Side-chain swaps in a minibinder against a PadR family regulator

The target was a PadR family transcriptional regulator from Acidimicrobiia.

Target sequence: MSVERSSQLLKGVLDMCLLAIIAEEPSYGYEMVRKLHERGLSLASEGSIYPLLSRLQRQDLIEGYLIASTEGPRRKYYRILPDGEERLAAWQTEWQELSNGVERVLDGGARVDG

Starting binder sequence: SPFSPETIRIIRRILRILLEHGFGEEMAEDDDEEENAEAFRDAFMDLAAQFDPNLPQTDELLDFALRLFFELASQ

Folding the sequences together gives this model.
Amino acid sequence: MSVERSSQLLKGVLDMCLLAIIAEEPSYGYEMVRKLHERGLSLASEGSIYPLLSRLQRQDLIEGYLIASTEGPRRKYYRILPDGEERLAAWQTEWQELSNGVERVLDGGARVDG
Amino acid sequence: SPFSPETIRIIRRILRILLEHGFGEEMAEDDDEEENAEAFRDAFMDLAAQFDPNLPQTDELLDFALRLFFELASQ
């Protein structure tokens, strides 16, 4: 039950988080999960990110490409596109407004020492 | 039949990891089927590259893996 709620909360912001990770530098799926975990988003998983990556790519916010290798497996990397940079900036603003509002509700009553 | 027993064993190992990492029904309730298939192929390719870099990732193998995944997920 608490895992289910935490998963629902993460689902609401995971597309923004993925776009931000990709905006830092081109990246691939396993690496993105690891980077999300390092930043405390431990519920992120390959099961949750790949549908979002597909959607972001279909919306032309990111571009997938294969890295050719003479001896290793090909990997699908993602890089951010100009529309993705614009979307990320807008999502960051929306997130800031939402988080400020939630914080005011949660801290709206200052503690009273009596 | 077109894949060796060793290849099938490797495929099953990767699929089990995907299921354990939450790739499946619980995270796909609102996703469309074409988007889910594309996401599966990308997830499989990524894990295969991580865990068995010599596995050939042909369209035939990926289609077989997708069919087997739905079989496993429906159990």
């Amino acid at each position: 039950m608490s895992v289910e709620r935490s998963s629902q909360l993460l689902k609401g912001v995971l597309d923004m988080c993925l776009l931000a990770i990709i905006a830092e530098e081109p990246s691939y799926g396993y690496e993105m999960v690891r980077k999300l975990h390092e930043r405390g988003l431990s519920l992120a998983s390959e099961g949750s990110i790949y549908p979002l990556l597909s959607r972001l790519q279909r919306q032309d916010l990111i571009e997938g490409y294969l890295i050719a290798s003479t001896e290793g497996p090909r990997r699908k990397y993602y890089r951010i596109l100009p529309d993705g940079e614009e979307r990320l900036a807008a999502w960051q603003t929306e997130w800031q407004e939402l988080s400020n509002g939630v914080e005011r509700v949660l801290d709206g009553g200052a503690r009273v020492d009596g | 039949s077109p894949f060796s027993p060793e290849t099938i064993r490797i495929i099953r190992r990767i699929l089990r990891i995907l299921l354990e990492h939450g790739f499946g029904e619980e995270m796909a309730e609102d996703d469309d089927e074409e988007e889910n298939a594309e996401a599966f192929r990308d997830a499989f390719m990524d894990l295969a590259a991580q865990f068995d870099p010599n596995l050939p990732q042909t369209d035939e193998l990926l289609d077989f893996a997708l069919r087997l995944f739905f079989e496993l997920a429906s159990q």

All structures and outcomes here are computed predictions, with no affinity measurements behind them.

The first trial applied p.Glu35Lys + p.Asp42Val to the starting design, the initial parent. In the binder's third helix, Glu35 formed a salt bridge with target Arg55, while Asp42 lay against target Tyr50 and paired with Lys76. The predicted effect was strongly negative, and the variant could not be placed reliably on the target. Removing acids opposite basic residues and adding a lysine probably spoiled the charge match.

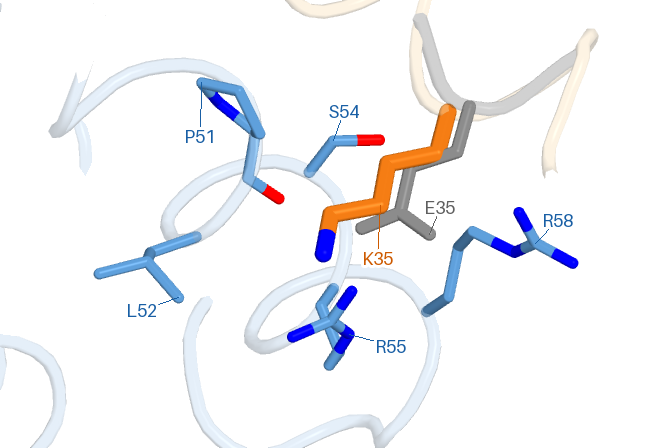
Swap p.Glu35Lys, overlaid on the parent's pose near target Pro51, Ser54, Arg55 and Arg58, with the old side chain gray, the new one orange and target residues blue. Only one of the repeated predictions is pictured each time, with dashes for its possible hydrogen bonds; a bond that most other predictions lack is treated as absent in the text.

Trial 2 combined p.Glu29Gln + p.Ala43Phe. Binder Glu29, in the second helix, had no lasting target contact, and Ala43, in the third, rested on target Tyr50. The pair had a large negative predicted effect, again leaving the binding position uncertain. A phenyl ring may have been too bulky for the alanine's space, although neither swap was tested alone.

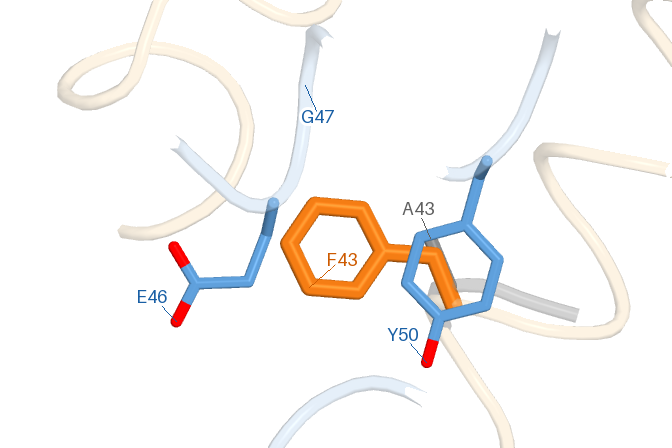
Swap p.Ala43Phe beside target Glu46, Gly47 and Tyr50.

In trial 3, p.Leu47Arg + p.Gln50Asp altered the third helix, where Leu47 touched target Glu46, and Gln50 lay against target Tyr30 and hydrogen-bonded to Arg75. The predicted effect was positive, and the variant became the parent. Binder Arg47 formed a salt bridge with target Glu46 and both packed against and hydrogen-bonded to Tyr30, while binder Asp50 paired with target Arg75. Binder His21 also gained backbone hydrogen bonds to target Glu46 and Gly47. Each new charge met an opposite one, a likely source of the shared gain.

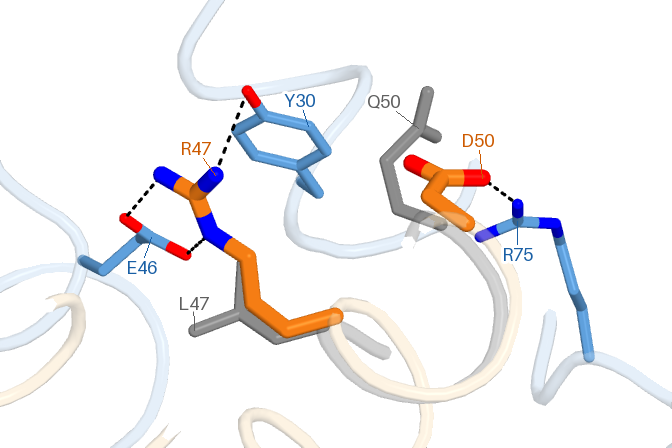
Swaps p.Leu47Arg + p.Gln50Asp with target Tyr30, Glu46 and Arg75.

Trial 4 introduced p.Glu26Asp + p.Arg47Leu. Binder Glu26, in the second helix, contacted target Ser45, Gly47 and Ser48, and Arg47 engaged target Tyr30 and Glu46. Here the predicted effect was negative, and the parent stayed. Neither replacement held a consistent target contact. Aspartate was probably too short to stand in for glutamate, and leucine could not supply arginine's salt bridge or hydrogen bond.

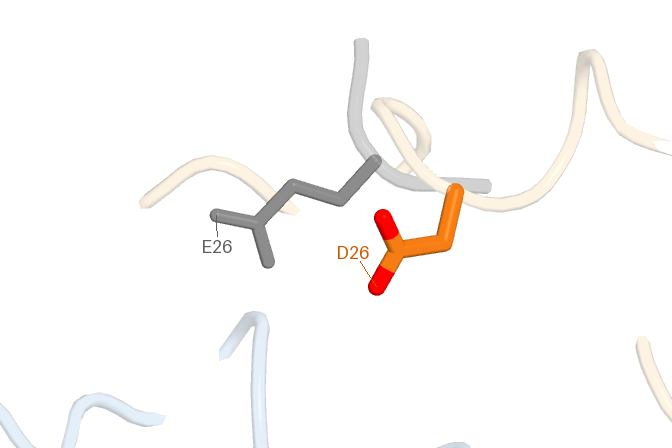
Swap p.Glu26Asp, with the parent overlaid on the variant's pose and no target residue near enough to draw.

Trial 5 tested p.Phe23Leu + p.Glu35Leu. Binder Phe23, in the second helix, touched target Glu46, Gly47 and Tyr50; Glu35 lay against target Pro51 and paired with Arg55. A positive predicted effect made this variant the parent. Leu23 settled on target Gly47 and Pro51, and Leu35 spread across target Pro51, Ser54, Arg55 and Arg58. Nonpolar cover of the proline and the arginines' carbon stems may have outweighed the lost salt bridge, but the two swaps were not separated.

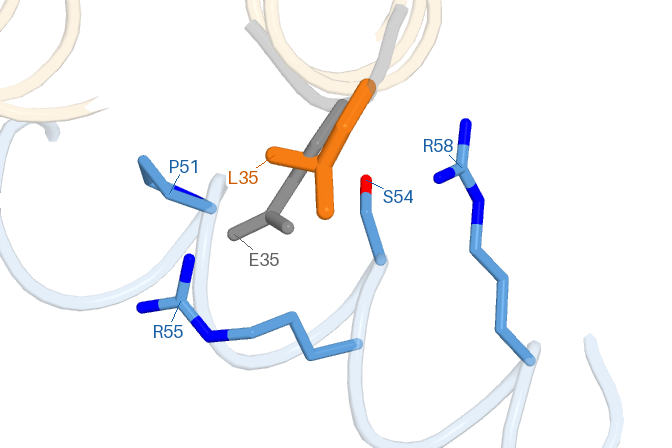
Swap p.Glu35Leu among target Pro51, Ser54, Arg55 and Arg58.

The sixth trial made the single swap p.Leu23Ser, replacing the binder leucine that covered target Gly47 and Pro51. Its predicted effect was strongly negative. Ser23 only grazed target Glu46 and Gly47, suggesting that a small polar side chain left this patch poorly filled.

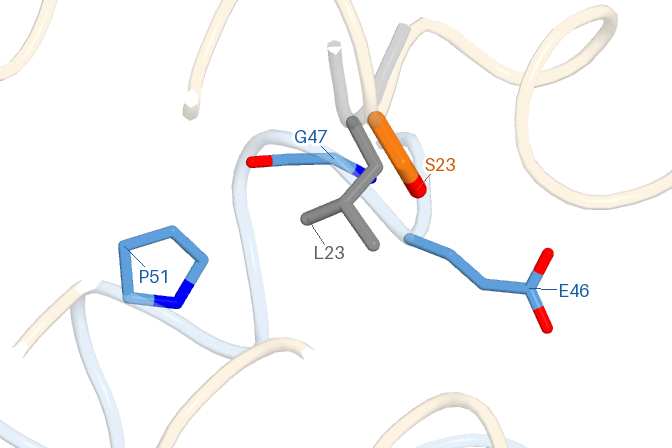
Swap p.Leu23Ser near target Glu46, Gly47 and Pro51.

Trial 7 paired p.Asp42Ile + p.Ala43Phe. Both original binder residues leaned on target Tyr50, and Asp42 also formed a salt bridge with target Lys76. The predicted effect was negative by a wide margin. Ile42 still touched Tyr50 and Lys76 but could not form the salt bridge, and Phe43 lay against target Glu46 and Tyr50. Lost charge pairing, crowding by the ring, or both could have been responsible.

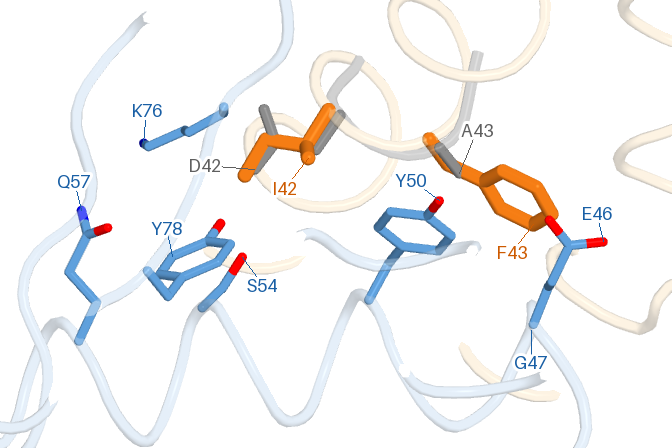
Swaps p.Asp42Ile + p.Ala43Phe with target Glu46, Tyr50, Lys76 and neighboring residues.

In trial 8, the swaps were p.Asp46Glu + p.Arg47Phe. Binder Asp46, in the third helix, hydrogen-bonded to target Tyr50 and the Tyr30 backbone and paired with Arg75; binder Arg47 engaged target Tyr30 and Glu46. Together they had a large negative predicted effect. The new binder glutamate kept the backbone bond and salt bridge but lost the hydrogen bond to Tyr50, while Phe47 merely touched target Glu46. The longer acid may have fitted less precisely, and the ring could not replace arginine's polar contacts.

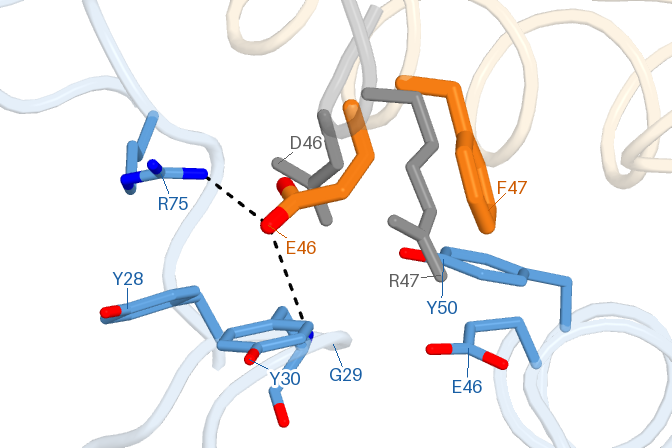
Swaps p.Asp46Glu + p.Arg47Phe with target Tyr30, Glu46, Tyr50 and Arg75.

Trial 9 examined p.Asp42Met alone, changing the binder acid that sat against target Tyr50 and paired with Lys76. The predicted effect was negative. Met42 reached target Tyr50, Leu53, Ser54 and Tyr78 but no longer engaged Lys76. Broader packing apparently did not make up for the salt bridge, consistent with the earlier variants lacking this acid.

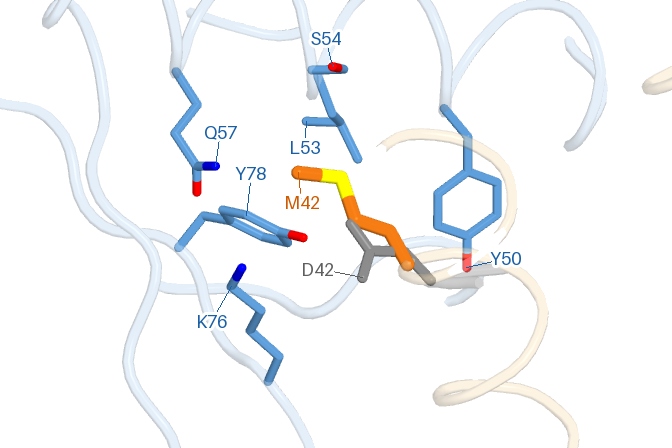
Swap p.Asp42Met among target Tyr50, Leu53, Ser54, Lys76 and Tyr78.

Trial 10 brought together p.Leu18Tyr + p.Asp46Ile. Binder Leu18, in the first helix, touched target Glu46, and binder Asp46 linked target Tyr30, Tyr50 and Arg75. The predicted effect proved strongly negative, with no dependable model of the complex. Isoleucine could not accept the aspartate's hydrogen bonds, a plausible cause, although the larger tyrosine may also have interfered.

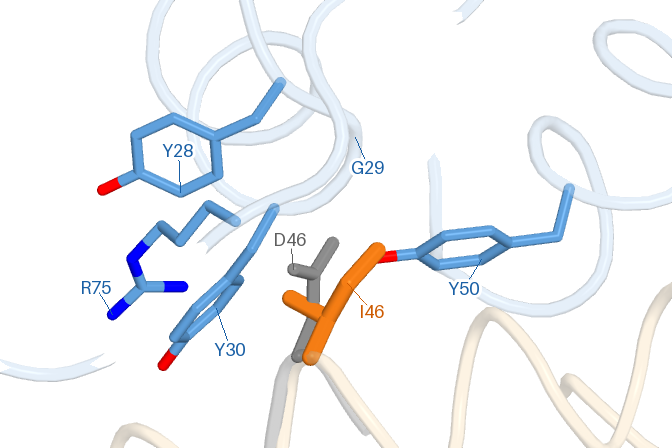
Swap p.Asp46Ile, overlaid on the parent's pose near target Gly29, Tyr30, Tyr50 and Arg75.

Trial 11 made p.His21Asp in the first helix. The histidine's backbone hydrogen-bonded to target Ser45 and Gly47, and the residue also packed against and hydrogen-bonded to target Glu46. The predicted effect was essentially neutral, so the parent was retained. Asp21 kept the backbone bond to Ser45 but placed a negative charge near target Glu46. The contacts did not explain why this was tolerated.

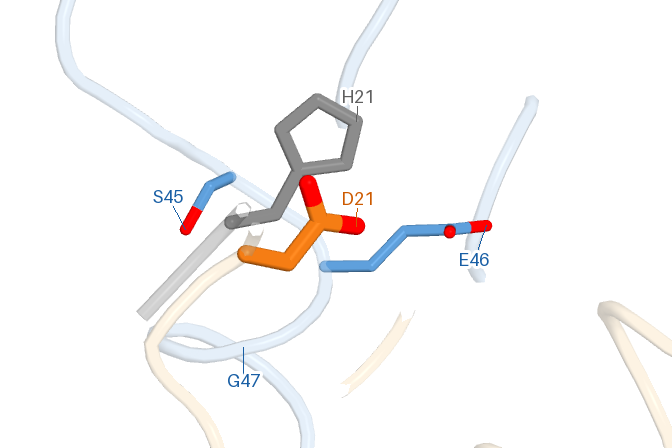
Swap p.His21Asp beside target Ser45, Glu46 and Gly47.

In trial 12, p.Leu23Ile replaced the binder leucine over target Gly47 and Pro51 with its isomer. The predicted effect was negligible, and leucine stayed. Ile23 touched target Glu46 and Gly47, while binder Met27 came into contact with Pro51. A nonpolar side chain of similar size seemed to serve about equally well.

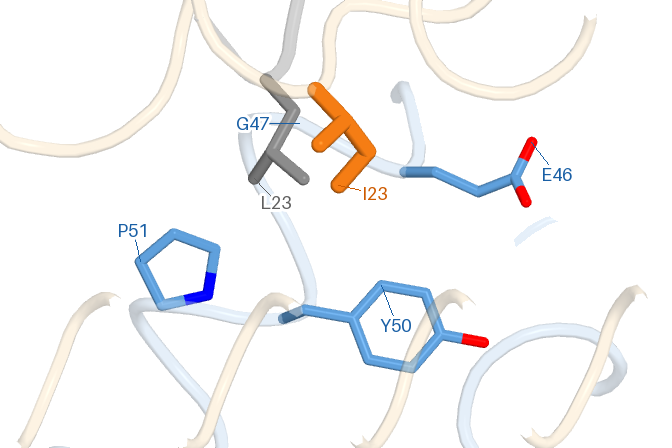
Swap p.Leu23Ile with target Glu46, Gly47, Tyr50 and Pro51.

Trial 13 tested p.Asp46Lys, reversing the charge of the binder residue held by target Tyr30, Tyr50 and Arg75. On its own, this swap had a large negative predicted effect, and no reliable binding position emerged. Lysine would have faced the like-charged Arg75 and could not accept a hydrogen bond from the Tyr30 backbone. With the glutamate and isoleucine variants, this suggested a site suited to a short acid.

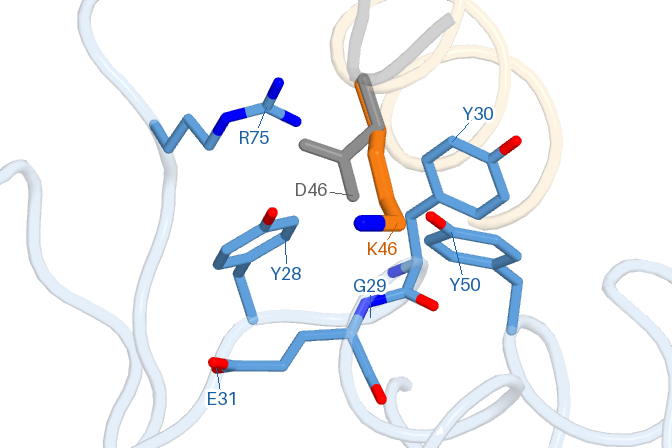
Swap p.Asp46Lys, overlaid on the parent's pose near target Tyr30, Tyr50 and Arg75.

Trial 14 applied p.Leu23Tyr + p.Leu35Asp. Binder Leu23 covered target Gly47 and Pro51, and Leu35 covered target Pro51, Ser54, Arg55 and Arg58. The predicted effect was strongly negative. Tyr23 touched target Glu46, Gly47 and Tyr50, much as the original phenylalanine had, and Asp35 made only a salt bridge with target Arg58. Neither packed against Pro51, so the loss of nonpolar cover there was a likely cause.

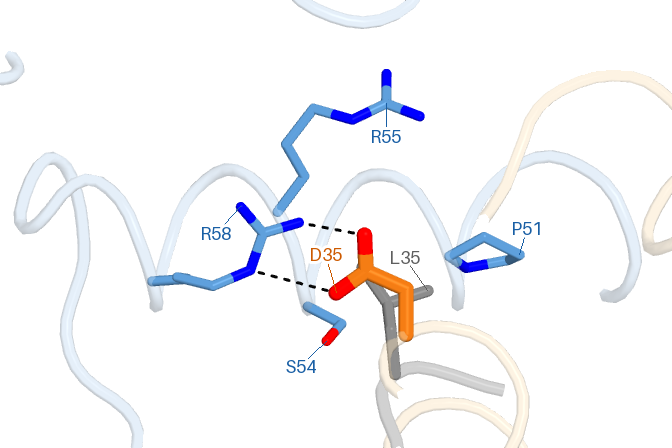
Swap p.Leu35Asp near target Pro51, Ser54, Arg55 and Arg58.

Trial 15 introduced p.Leu62Tyr in the binder's fourth helix, where the leucine had no persistent target contact. The predicted effect was positive, and the variant took over as the parent. Tyr62 likewise made no lasting contact, but binder Gln57, in a loop, now touched target Arg74 and hydrogen-bonded to its backbone. The tyrosine may have repositioned that loop, though the contacts gave no direct explanation.

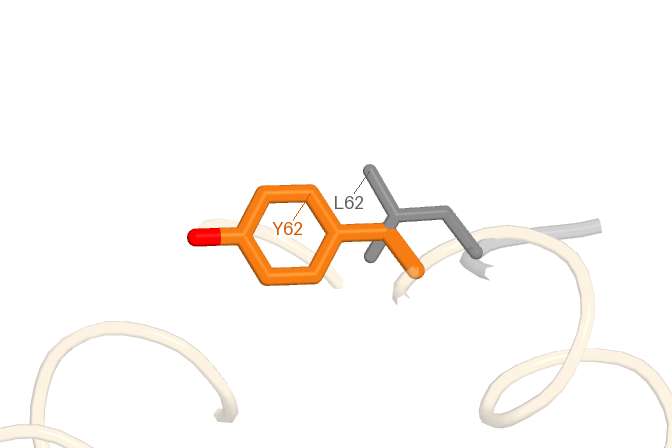
Swap p.Leu62Tyr, with no target residue near enough to draw.

Trial 16 combined p.Asp42Met + p.Met45Gln in the third helix. Binder Asp42 lay against target Tyr50, paired with Lys76 and, in this parent, hydrogen-bonded to Tyr78; Met45 only brushed target Arg74 and Arg75. A large negative predicted effect followed. Met42 again traded polar contacts for packing on target Tyr50, Leu53, Ser54 and Tyr78, and Gln45 scarcely reached Lys76. The drop exceeded that of p.Asp42Met alone, so glutamine may have added a cost, although the parents differed.

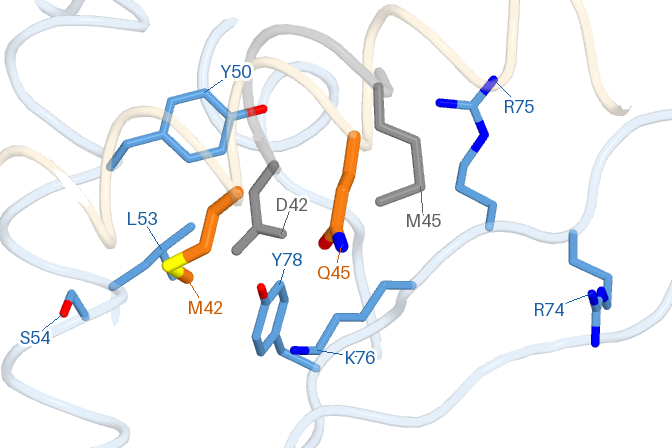
Swaps p.Asp42Met + p.Met45Gln with target Tyr50, Arg74, Arg75, Lys76 and Tyr78.

The best design came from trial 15 and carried p.Phe23Leu + p.Glu35Leu + p.Leu47Arg + p.Gln50Asp + p.Leu62Tyr. Its interface was modelled with confidence, and the predicted effect relative to the start was strongly positive.

Final binder sequence: SPFSPETIRIIRRILRILLEHGLGEEMAEDDDEELNAEAFRDAFMDRAADFDPNLPQTDELYDFALRLFFELASQ

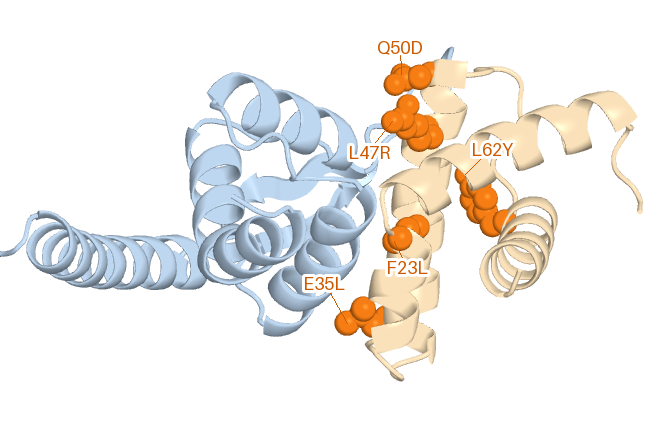
The final complex, with the target pale blue, the binder pale orange and side chains differing from the start as orange spheres.

Overall, the predictions favored a binder whose third helix matched the charges around target Tyr50. Aspartate at binder position 46 joined target Tyr50, Arg75 and the Gly29 and Tyr30 backbone, and aspartate at 42 engaged target Lys76 and Tyr78. Binder Arg47, facing target Glu46 and Tyr30, and binder Asp50, facing target Arg75, were favored as a pair. Over target Gly47 and Pro51, the predictions preferred medium-sized nonpolar side chains: leucine or isoleucine at binder position 23, alongside leucine at 35. Tyrosine at 62 helped, apparently indirectly.

The predictions disfavored removing the acid at binder position 42, reversing the charge at 46 and shrinking 23 to serine. On weaker evidence from paired swaps, they also argued against a longer or nonpolar residue at 46, a nonpolar one at 47, a shorter acid at 26, a charge at 35 and aromatic bulk at 23 or 43.